# Mutating a nanobody against excinuclease ABC subunit C

The target is excinuclease ABC subunit C from Alphaproteobacteria.

Target sequence: MPAKAGIALGISYPLVMGGWTYILTNKPRGVLYIGVTSNIAARIAQHRSGTGSAFCRRYGLNRLVLVESHAEILSAIAREKALKAWKRDWKIRLIERNNPDWTDLFERLL

Starting nanobody, numbered sequentially along the chain: QVQLQESGGGLVQAGGSLRLSCAASGTFIRFYIAGWYRQAPGKERELVASIAVVGRTKYADSVKGRFTISRDNAKNTVYLQMNSLKPEDTAVYYCAVRPVGKVSPSDEFTYWGQGTQVTVSS

The two are predicted to dock like this:
Amino acid sequence: MPAKAGIALGISYPLVMGGWTYILTNKPRGVLYIGVTSNIAARIAQHRSGTGSAFCRRYGLNRLVLVESHAEILSAIAREKALKAWKRDWKIRLIERNNPDWTDLFERLL
Amino acid sequence: QVQLQESGGGLVQAGGSLRLSCAASGTFIRFYIAGWYRQAPGKERELVASIAVVGRTKYADSVKGRFTISRDNAKNTVYLQMNSLKPEDTAVYYCAVRPVGKVSPSDEFTYWGQGTQVTVSS
Repeated sequence: MPAKAGIALGISYPLVMGGWTYILTNKPRGVLYIGVTSNIAARIAQHRSGTGSAFCRRYGLNRLVLVESHAEILSAIAREKALKAWKRDWKIRLIERNNPDWTDLFERLL
Repeated sequence: QVQLQESGGGLVQAGGSLRLSCAASGTFIRFYIAGWYRQAPGKERELVASIAVVGRTKYADSVKGRFTISRDNAKNTVYLQMNSLKPEDTAVYYCAVRPVGKVSPSDEFTYWGQGTQVTVSS
């Protein structure tokens, strides 16, 4: 269903390729940064090289502790907005549900 | 609901080549670590090759230099090119995927295809 809209409206096909919502931290239960991207590996590499976000660079947020894939980029954006409104303890529980040891997931992308 | 469908199996003579395909539906294959497994009669299922989200590959020692895993994200398909086939490669070959975001000792989130038979005659 998604391919037709991109062609008909001149929308680039990244919208039909979906997106990722993610959380970076500096350490287990540390400072949390929530982001969204269409290209998770490239975006996390930017963060890790210090060119992703001033906030992430300032606080050393380069450990990827949560990733969620979405068939539509708009769904990933909606999820990012929802997570930003969550209480900190709720975000921590979400991370620990699927990644109890706060393992850096970047290597699993490679 | 992730669905995986293998194709491209068959009967081939030793020294021959075969290309397996795994078409994904219900998701985008680029979100997963993908792998090919095989199971010969009376043996446990074994990992043959895997490909990560970025594209790093890993191979079982028994197939290194002969088999190549690849992925075409635009076609939502994973491939296994099998060259220099041996009778020992005879097995049912399965495509499987694993999500990146779940860290678990058990492989509970791995989705599997139905399998395709590869038979290598001497």

All structures and binding changes described here come from a computer model that evaluates predicted interfaces, and none is measured.

## Design 1: V54A

V54A, in CDR2, improves predicted binding over the starting nanobody. The valine lies against the target's Leu109 and Leu110 and makes a backbone-to-backbone hydrogen bond with Leu109. Alanine gives up the packing against Leu109 but keeps the hydrogen bond and the contact with Leu110. Nearby, the nanobody's Arg56 gains a salt bridge to the target's Glu107.

A main-chain bond needs no large side chain, and trimming this one may let the loop settle more comfortably against the target's C-terminus. This design becomes the baseline.

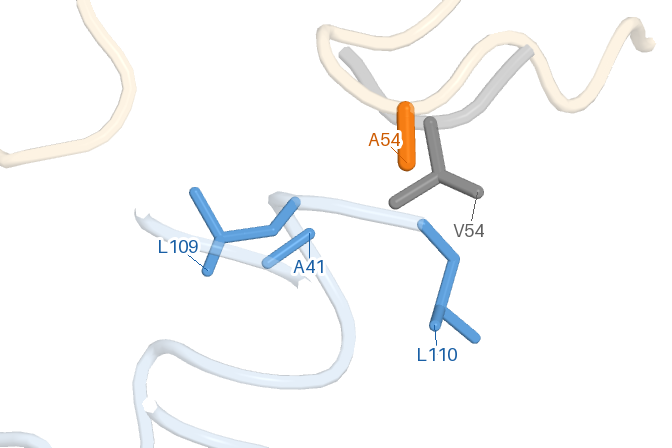
V54A beside the target's Ala41, Leu109 and Leu110, with the old side chain in gray, the new one in orange and target residues in blue. Dashes in these pictures mark polar contacts in a single prediction; only those that persist from model to model count as bonds in the text.

## Design 2: P99S and V100L

With P99S and V100L together in CDR3, predicted binding is essentially unchanged. Pro99 only grazes the target's Arg108, whereas serine hydrogen-bonds to it through the backbone. Val100 touches the target's Val67, Arg108 and Leu109 and has its own backbone bond to Arg108. Leucine keeps those neighbors and reaches Trp20 as well, but loses the bond.

In effect the hydrogen bond moves along by one residue, and the extra hydrophobic reach brings no net gain. Neither mutation is kept.

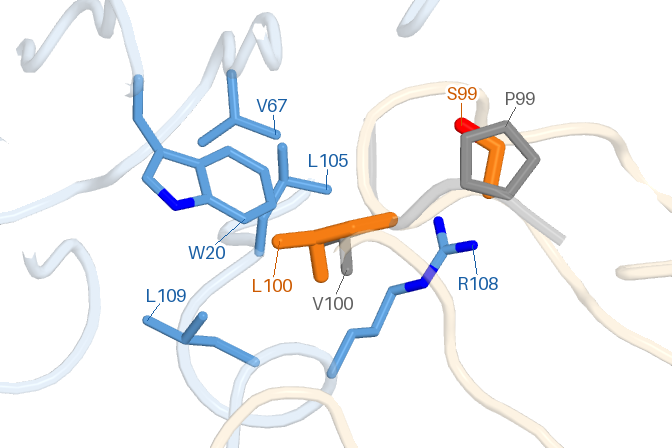
P99S and V100L with the target's Trp20, Val67, Arg108 and Leu109.

## Design 3: V100I and V103A

The CDR3 pair V100I and V103A is predicted to impair binding. Ile100 has the same partners on the target as valine, namely Val67, Arg108 and Leu109, and keeps the backbone bond to Arg108. Ala103 likewise preserves the main-chain pairing with the target's Asn98 and the contact with Asn99.

Since the partners are the same, the contacts do not explain the loss, and either mutation could be responsible. The baseline keeps both valines.

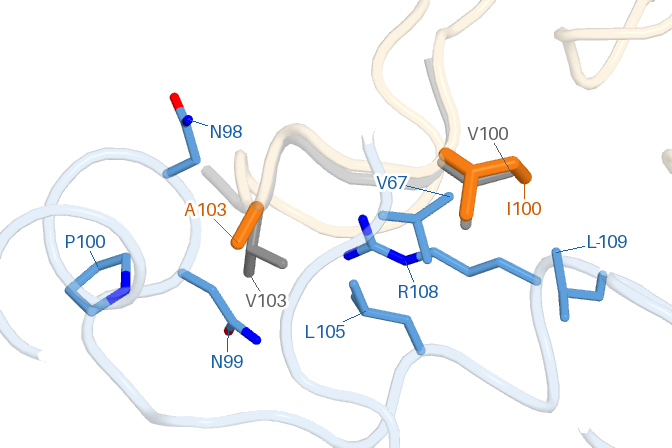
V100I and V103A with the target's Val67, Asn98, Asn99, Arg108 and Leu109.

## Design 4: F28L

F28L, in CDR1, makes no real difference to the modelled interaction. Phenylalanine rests against the target's Val16 and Ala71, while the smaller leucine just brushes Ala71. Giving up that packing costs so little that the ring probably contributes only modestly at this stage. Phe28 stays.

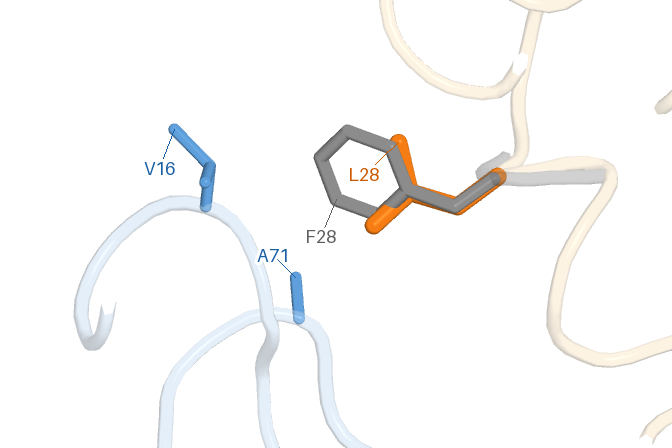
F28L next to the target's Val16 and Ala71.

## Design 5: G101Y

Predicted binding is reduced by G101Y in CDR3. The glycine makes only light contact with the target's Val67, Asn98 and Leu105. Tyrosine presses against Val67 but no longer touches the other two.

A lightly contacting glycine can look like room to fill. Here it may instead allow the loop to pass close to the target, or to adopt a backbone shape that tyrosine finds awkward. Gly101 is retained.

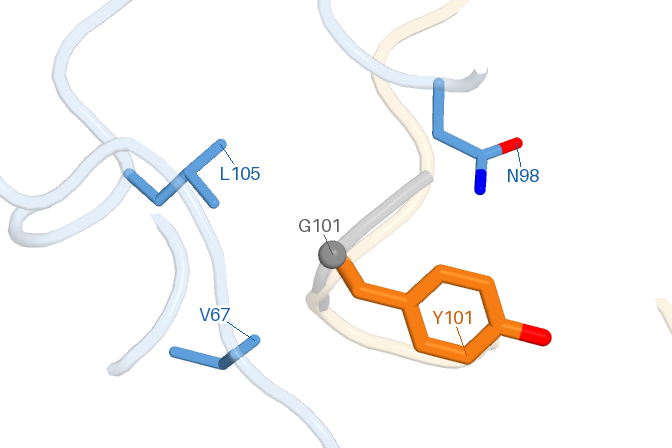
G101Y among the target's Val67, Asn98 and Leu105.

## Design 6: V103W

The modelled interaction gets weaker with V103W, further along CDR3. The main-chain hydrogen bond to the target's Asn98 survives, but the side chain trades valine's contact with Asn99 for contacts with the target's Thr103 and Arg108. Meanwhile the nanobody's Val100 comes away from the target's Val67.

The bulky indole seems to find its own resting place at the expense of packing earlier in the loop. The mutation is dropped.

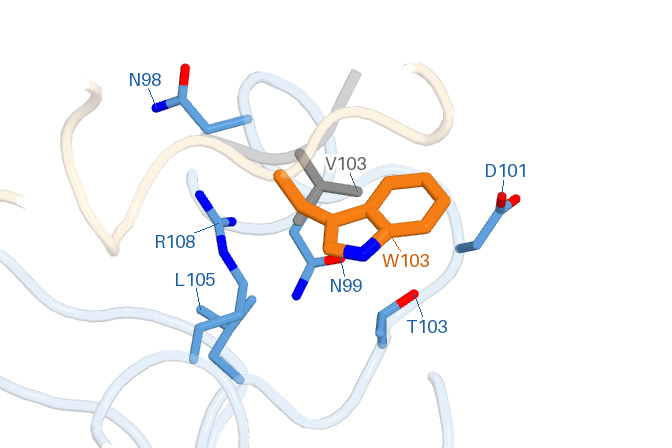
V103W with the target's Asn98, Asn99, Thr103 and Arg108.

## Design 7: A52L and V100P

Combining A52L in CDR2 with V100P in CDR3 is predicted to improve binding. Ala52 touches only the target's Leu110, and leucine extends to Arg108 too. Proline at 100 gives up valine's packing against Arg108 and gains Trp20, while keeping Val67, Leu109 and the backbone bond to Arg108.

The surrounding interface rearranges. The nanobody's Val53 switches its main-chain partner from Leu109 to Arg108, Ile33 comes to rest against Arg108, and Arg30 gains a hydrogen bond to the backbone of the target's Val16. The salt bridges from the nanobody's Arg56 to Glu107 and from its Asp107 to Arg108 both disappear.

Better nonpolar packing and a stiffer CDR3 plausibly outweigh those ion pairs, though this design cannot divide the credit between the mutations. Both enter the new baseline.

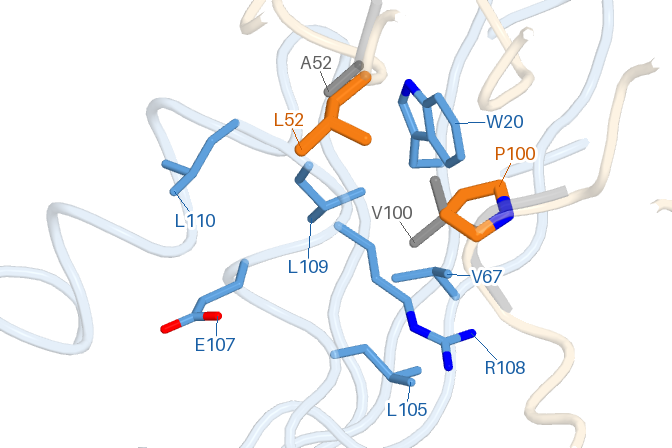
A52L and V100P with the target's Trp20, Val67, Arg108, Leu109 and Leu110.

## Design 8: I33N

I33N, in CDR1, sharply reduces predicted binding. Isoleucine lies against the target's Arg108, whose long aliphatic stem can make a good partner for a hydrophobic side chain. With asparagine the model cannot place the nanobody reliably, so there are no new contacts to interpret. A polar amide may be a poor substitute for that packing, or may unsettle the nanobody's own loops. Ile33 remains.

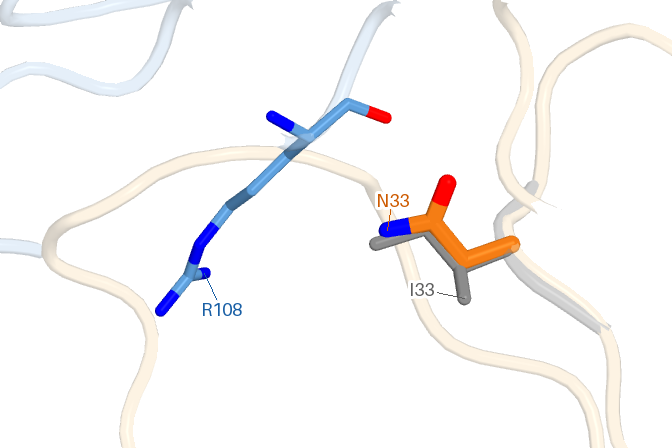
I33N, laid onto the baseline's pose, beside the target's Arg108.

## Design 9: L52W

L52W in CDR2 weakens the modelled interaction. Leucine touches both Arg108 and Leu110 of the target, but tryptophan keeps only Arg108. The nanobody's Val53 also loses its main-chain bond to Arg108, and its Pro100 gains contact with Arg108 while leaving Val67.

The large, flat ring probably disturbs the close fit that backbone pairing requires. The baseline keeps leucine.

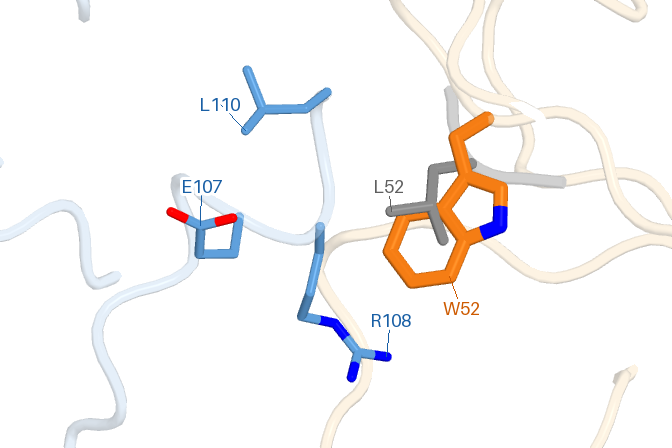
L52W with the target's Glu107, Arg108 and Leu110.

## Design 10: P100G

Predicted binding falls steeply with P100G in CDR3. Proline sits against the hydrophobic patch formed by the target's Trp20, Val67 and Leu109, with a backbone bond to Arg108. The glycine variant yields no trustworthy complex.

Glycine removes both the nonpolar ring and its restraint on the backbone, and either loss could matter. Pro100 stays.

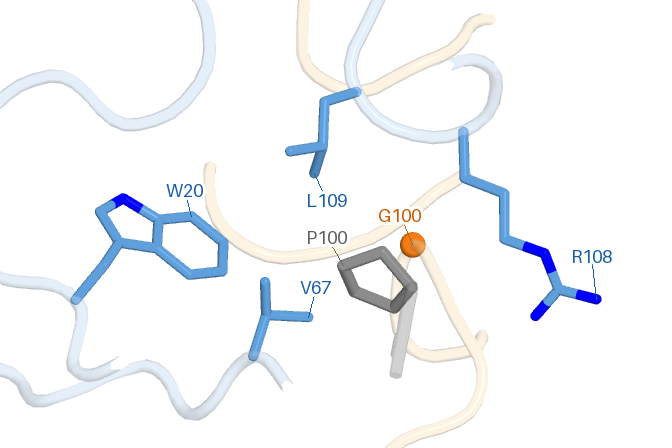
P100G, superimposed on the baseline's pose, with the target's Trp20, Val67, Arg108 and Leu109.

## Design 11: F31Y and V103L

Together, F31Y in CDR1 and V103L in CDR3 are predicted to impair binding severely. In the baseline, Phe31 nestles against the target's Trp20, Ser69, His70 and Ala71, while Val103 pairs with the backbone of Asn98 and touches Asn99. The variant's position on the target is too uncertain to read.

Both mutations look conservative, but a hydroxyl may be hard to accommodate around the ring, and leucine branches differently from valine. Neither can be singled out, and both are discarded.

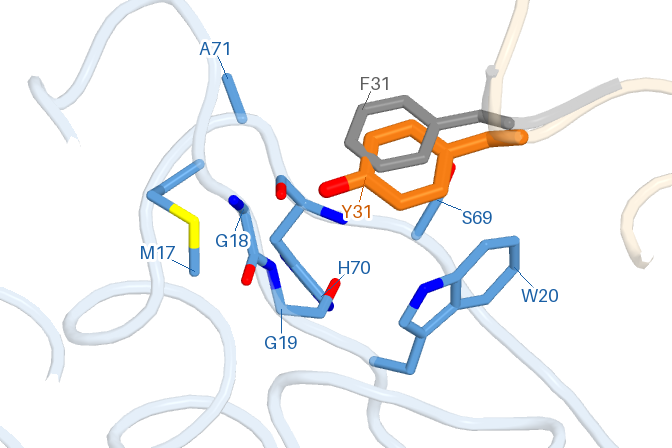
F31Y, placed on the baseline's pose, with the target's Trp20, Ser69, His70 and Ala71.

## Design 12: R30L

The modelled interaction becomes much weaker with R30L in CDR1. Arginine hydrogen-bonds to the backbone of the target's Val16 and Met17 and also lies along Met17. With leucine, no dependable binding arrangement emerges.

The target's residues here have hydrophobic side chains, yet the arginine is bonding to their polar main chain. Leucine cannot do that, which is a likely reason for the loss. Arg30 is kept.

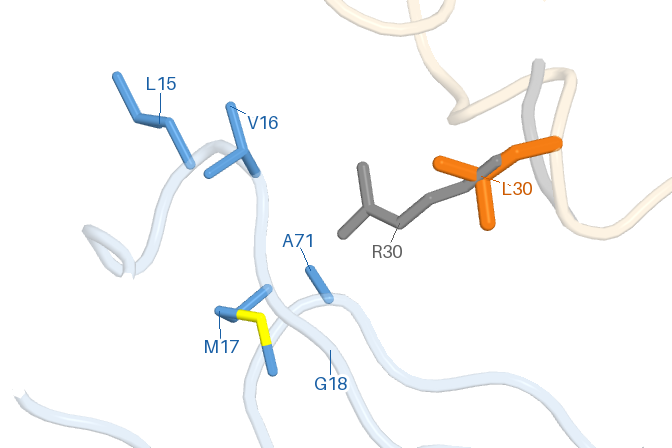
R30L, overlaid on the baseline's pose, near the target's Val16, Met17 and Gly18.

## Design 13: K102Y

K102Y, in CDR3, greatly reduces predicted binding. Lys102 makes a backbone hydrogen bond to the target's Arg108, and the tyrosine variant cannot be docked with confidence. Tyrosine could in principle supply the same backbone bond, so that contact alone does not explain the result. A rigid ring may simply not fit where flexible lysine does. The baseline is unchanged.

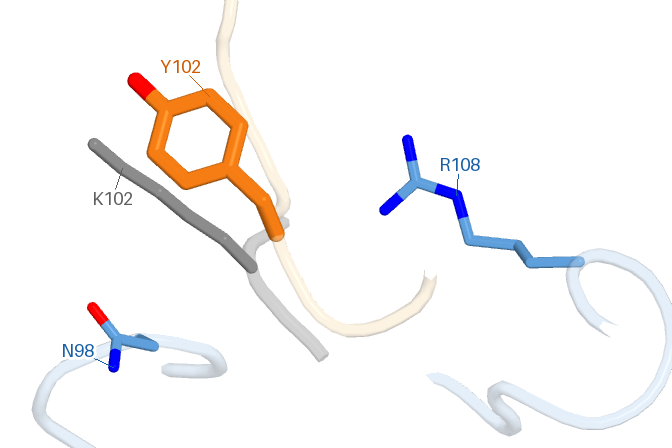
K102Y with the target's Asn98 and Arg108.

## Design 14: R30V and A54M

Pairing R30V in CDR1 with A54M in CDR2 makes the modelled interaction far weaker. Val30 loses arginine's hydrogen bonds to the target's Val16 and Met17, leaving only a glancing contact with Trp20. Met54 keeps the main-chain bond to Leu109 and the contact with Leu110, and adds packing against Ala41 and Leu109. The nanobody's Asp107 regains its salt bridge to the target's Arg108, but Val53 loses its backbone bond to that residue.

Given design 12, removing Arg30 is the natural suspect. However, design 1 favors a smaller residue at 54, so methionine may contribute too. Neither is carried forward.

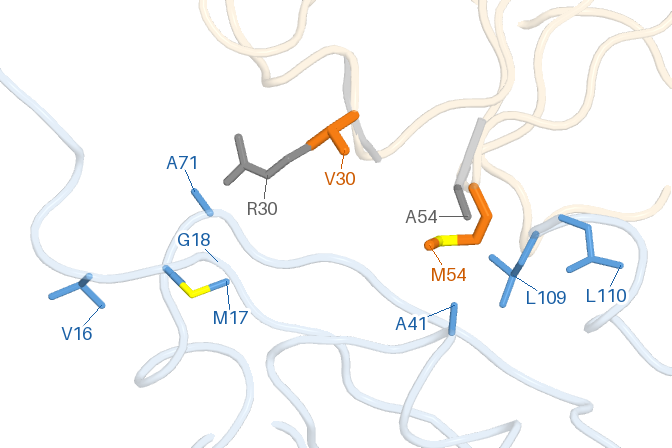
R30V and A54M with the target's Val16, Met17, Ala41, Leu109 and Leu110.

## Design 15: I33L and V53L

I33L in CDR1 and V53L in CDR2 together bring a large drop in predicted binding. Ile33 normally contacts the target's Arg108, while Val53 lies against Trp20 and Leu109 and pairs with the Arg108 backbone. The model finds no convincing placement for the double mutant.

Both mutations preserve hydrophobicity but replace a β-branched residue, which suggests that shape or backbone preference matters at one or both sites. The original residues stay.

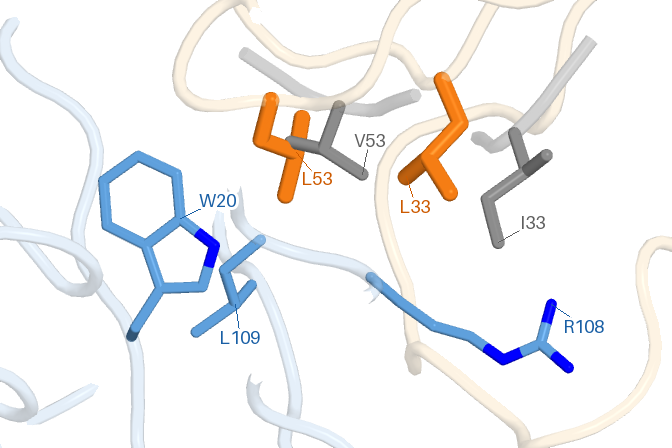
I33L and V53L with the target's Trp20, Arg108 and Leu109.

## Design 16: R98Q

Predicted binding is improved by R98Q in CDR3. The nanobody's Arg98 puts a positive charge close to the target's Arg108, whereas neutral glutamine makes only faint contact with it. The nanobody's Lys102 also gains packing against the target's Asn98.

Glutamine itself adds little interface, so the likeliest benefit is relief of charge repulsion beside a target residue that all three CDRs engage. This design becomes the baseline.

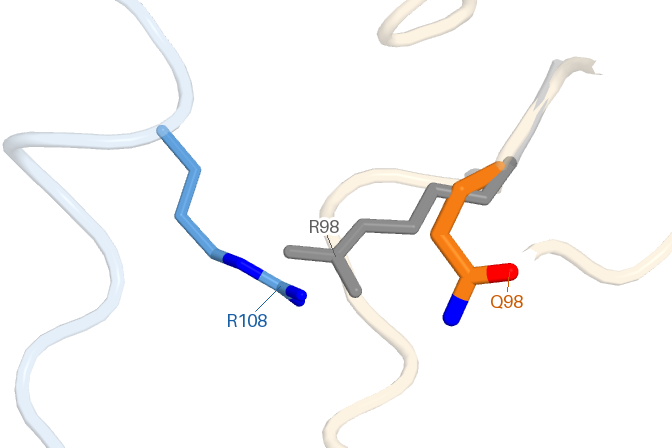
R98Q beside the target's Arg108.

## Design 17: P100V

P100V, which restores the original CDR3 residue, is predicted to impair binding. Valine keeps the backbone bond to the target's Arg108 and the contact with Leu109, but loses Trp20 and Val67. The nanobody's Pro99 gains a backbone bond to Arg108. On the other hand, Val53 and Ala54 lose their main-chain bonds to Arg108 and Leu110, respectively, and Lys102 comes away from the target's Asn98.

This isolates proline's advantage over valine in the current background. Its ring appears both to fit the hydrophobic patch and to support the neighboring contacts, so Pro100 is retained.

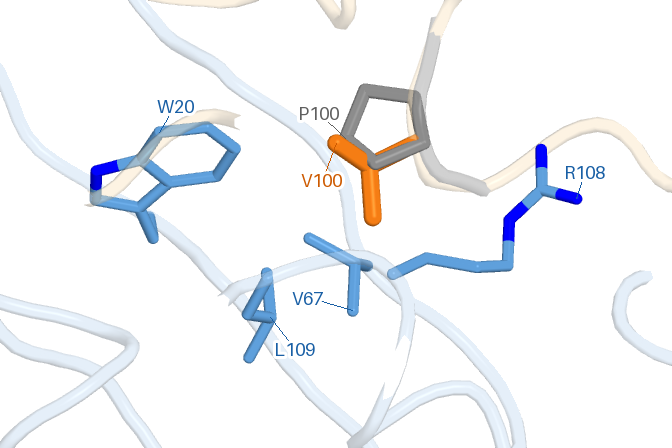
P100V with the target's Trp20, Val67, Arg108 and Leu109.

## What this target wants from a binder

The best overall is design 16, which carries A52L, V54A, R98Q and V100P. Its interface is confidently modelled, and its predicted binding is much stronger than that of the starting nanobody.

Final sequence: QVQLQESGGGLVQAGGSLRLSCAASGTFIRFYIAGWYRQAPGKERELVASILVAGRTKYADSVKGRFTISRDNAKNTVYLQMNSLKPEDTAVYYCAVQPPGKVSPSDEFTYWGQGTQVTVSS

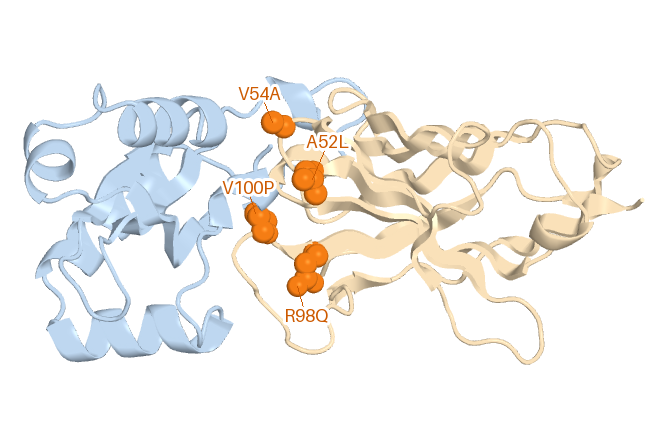
The final complex, with the target in pale blue, the nanobody in pale orange and side chains that differ from the start as orange spheres.

The predictions favor a binder that grips the target's C-terminal Arg108, Leu109 and Leu110 through main-chain hydrogen bonds and close nonpolar packing. Nanobody residues 53 to 56 supply the backbone pairing, with a small alanine preferred to valine at 54. Around the target's Arg108, the model favors hydrophobic Ile33, leucine over tryptophan at 52, and neutral glutamine over arginine at 98.

The nanobody's Pro100 suits the patch of Trp20, Val67 and Leu109 better than valine or glycine does. Further along CDR3, Gly101, flexible Lys102 and compact Val103 are preferred to aromatic replacements as the loop passes the target's Asn98. In CDR1, the predictions favor Arg30 as a hydrogen-bond donor to the target's backbone around Val16. Phe31 against the target's Trp20 and Val53 beside Leu109 also look worth keeping, although each is changed only as part of a pair. Position 28 tolerates leucine.

The changes to avoid, on these predictions, are bulky aromatics at 52 and 101 to 103, a hydrophobic replacement for Arg30, asparagine at 33, glycine at 100, and a positive charge at 98 facing the target's Arg108.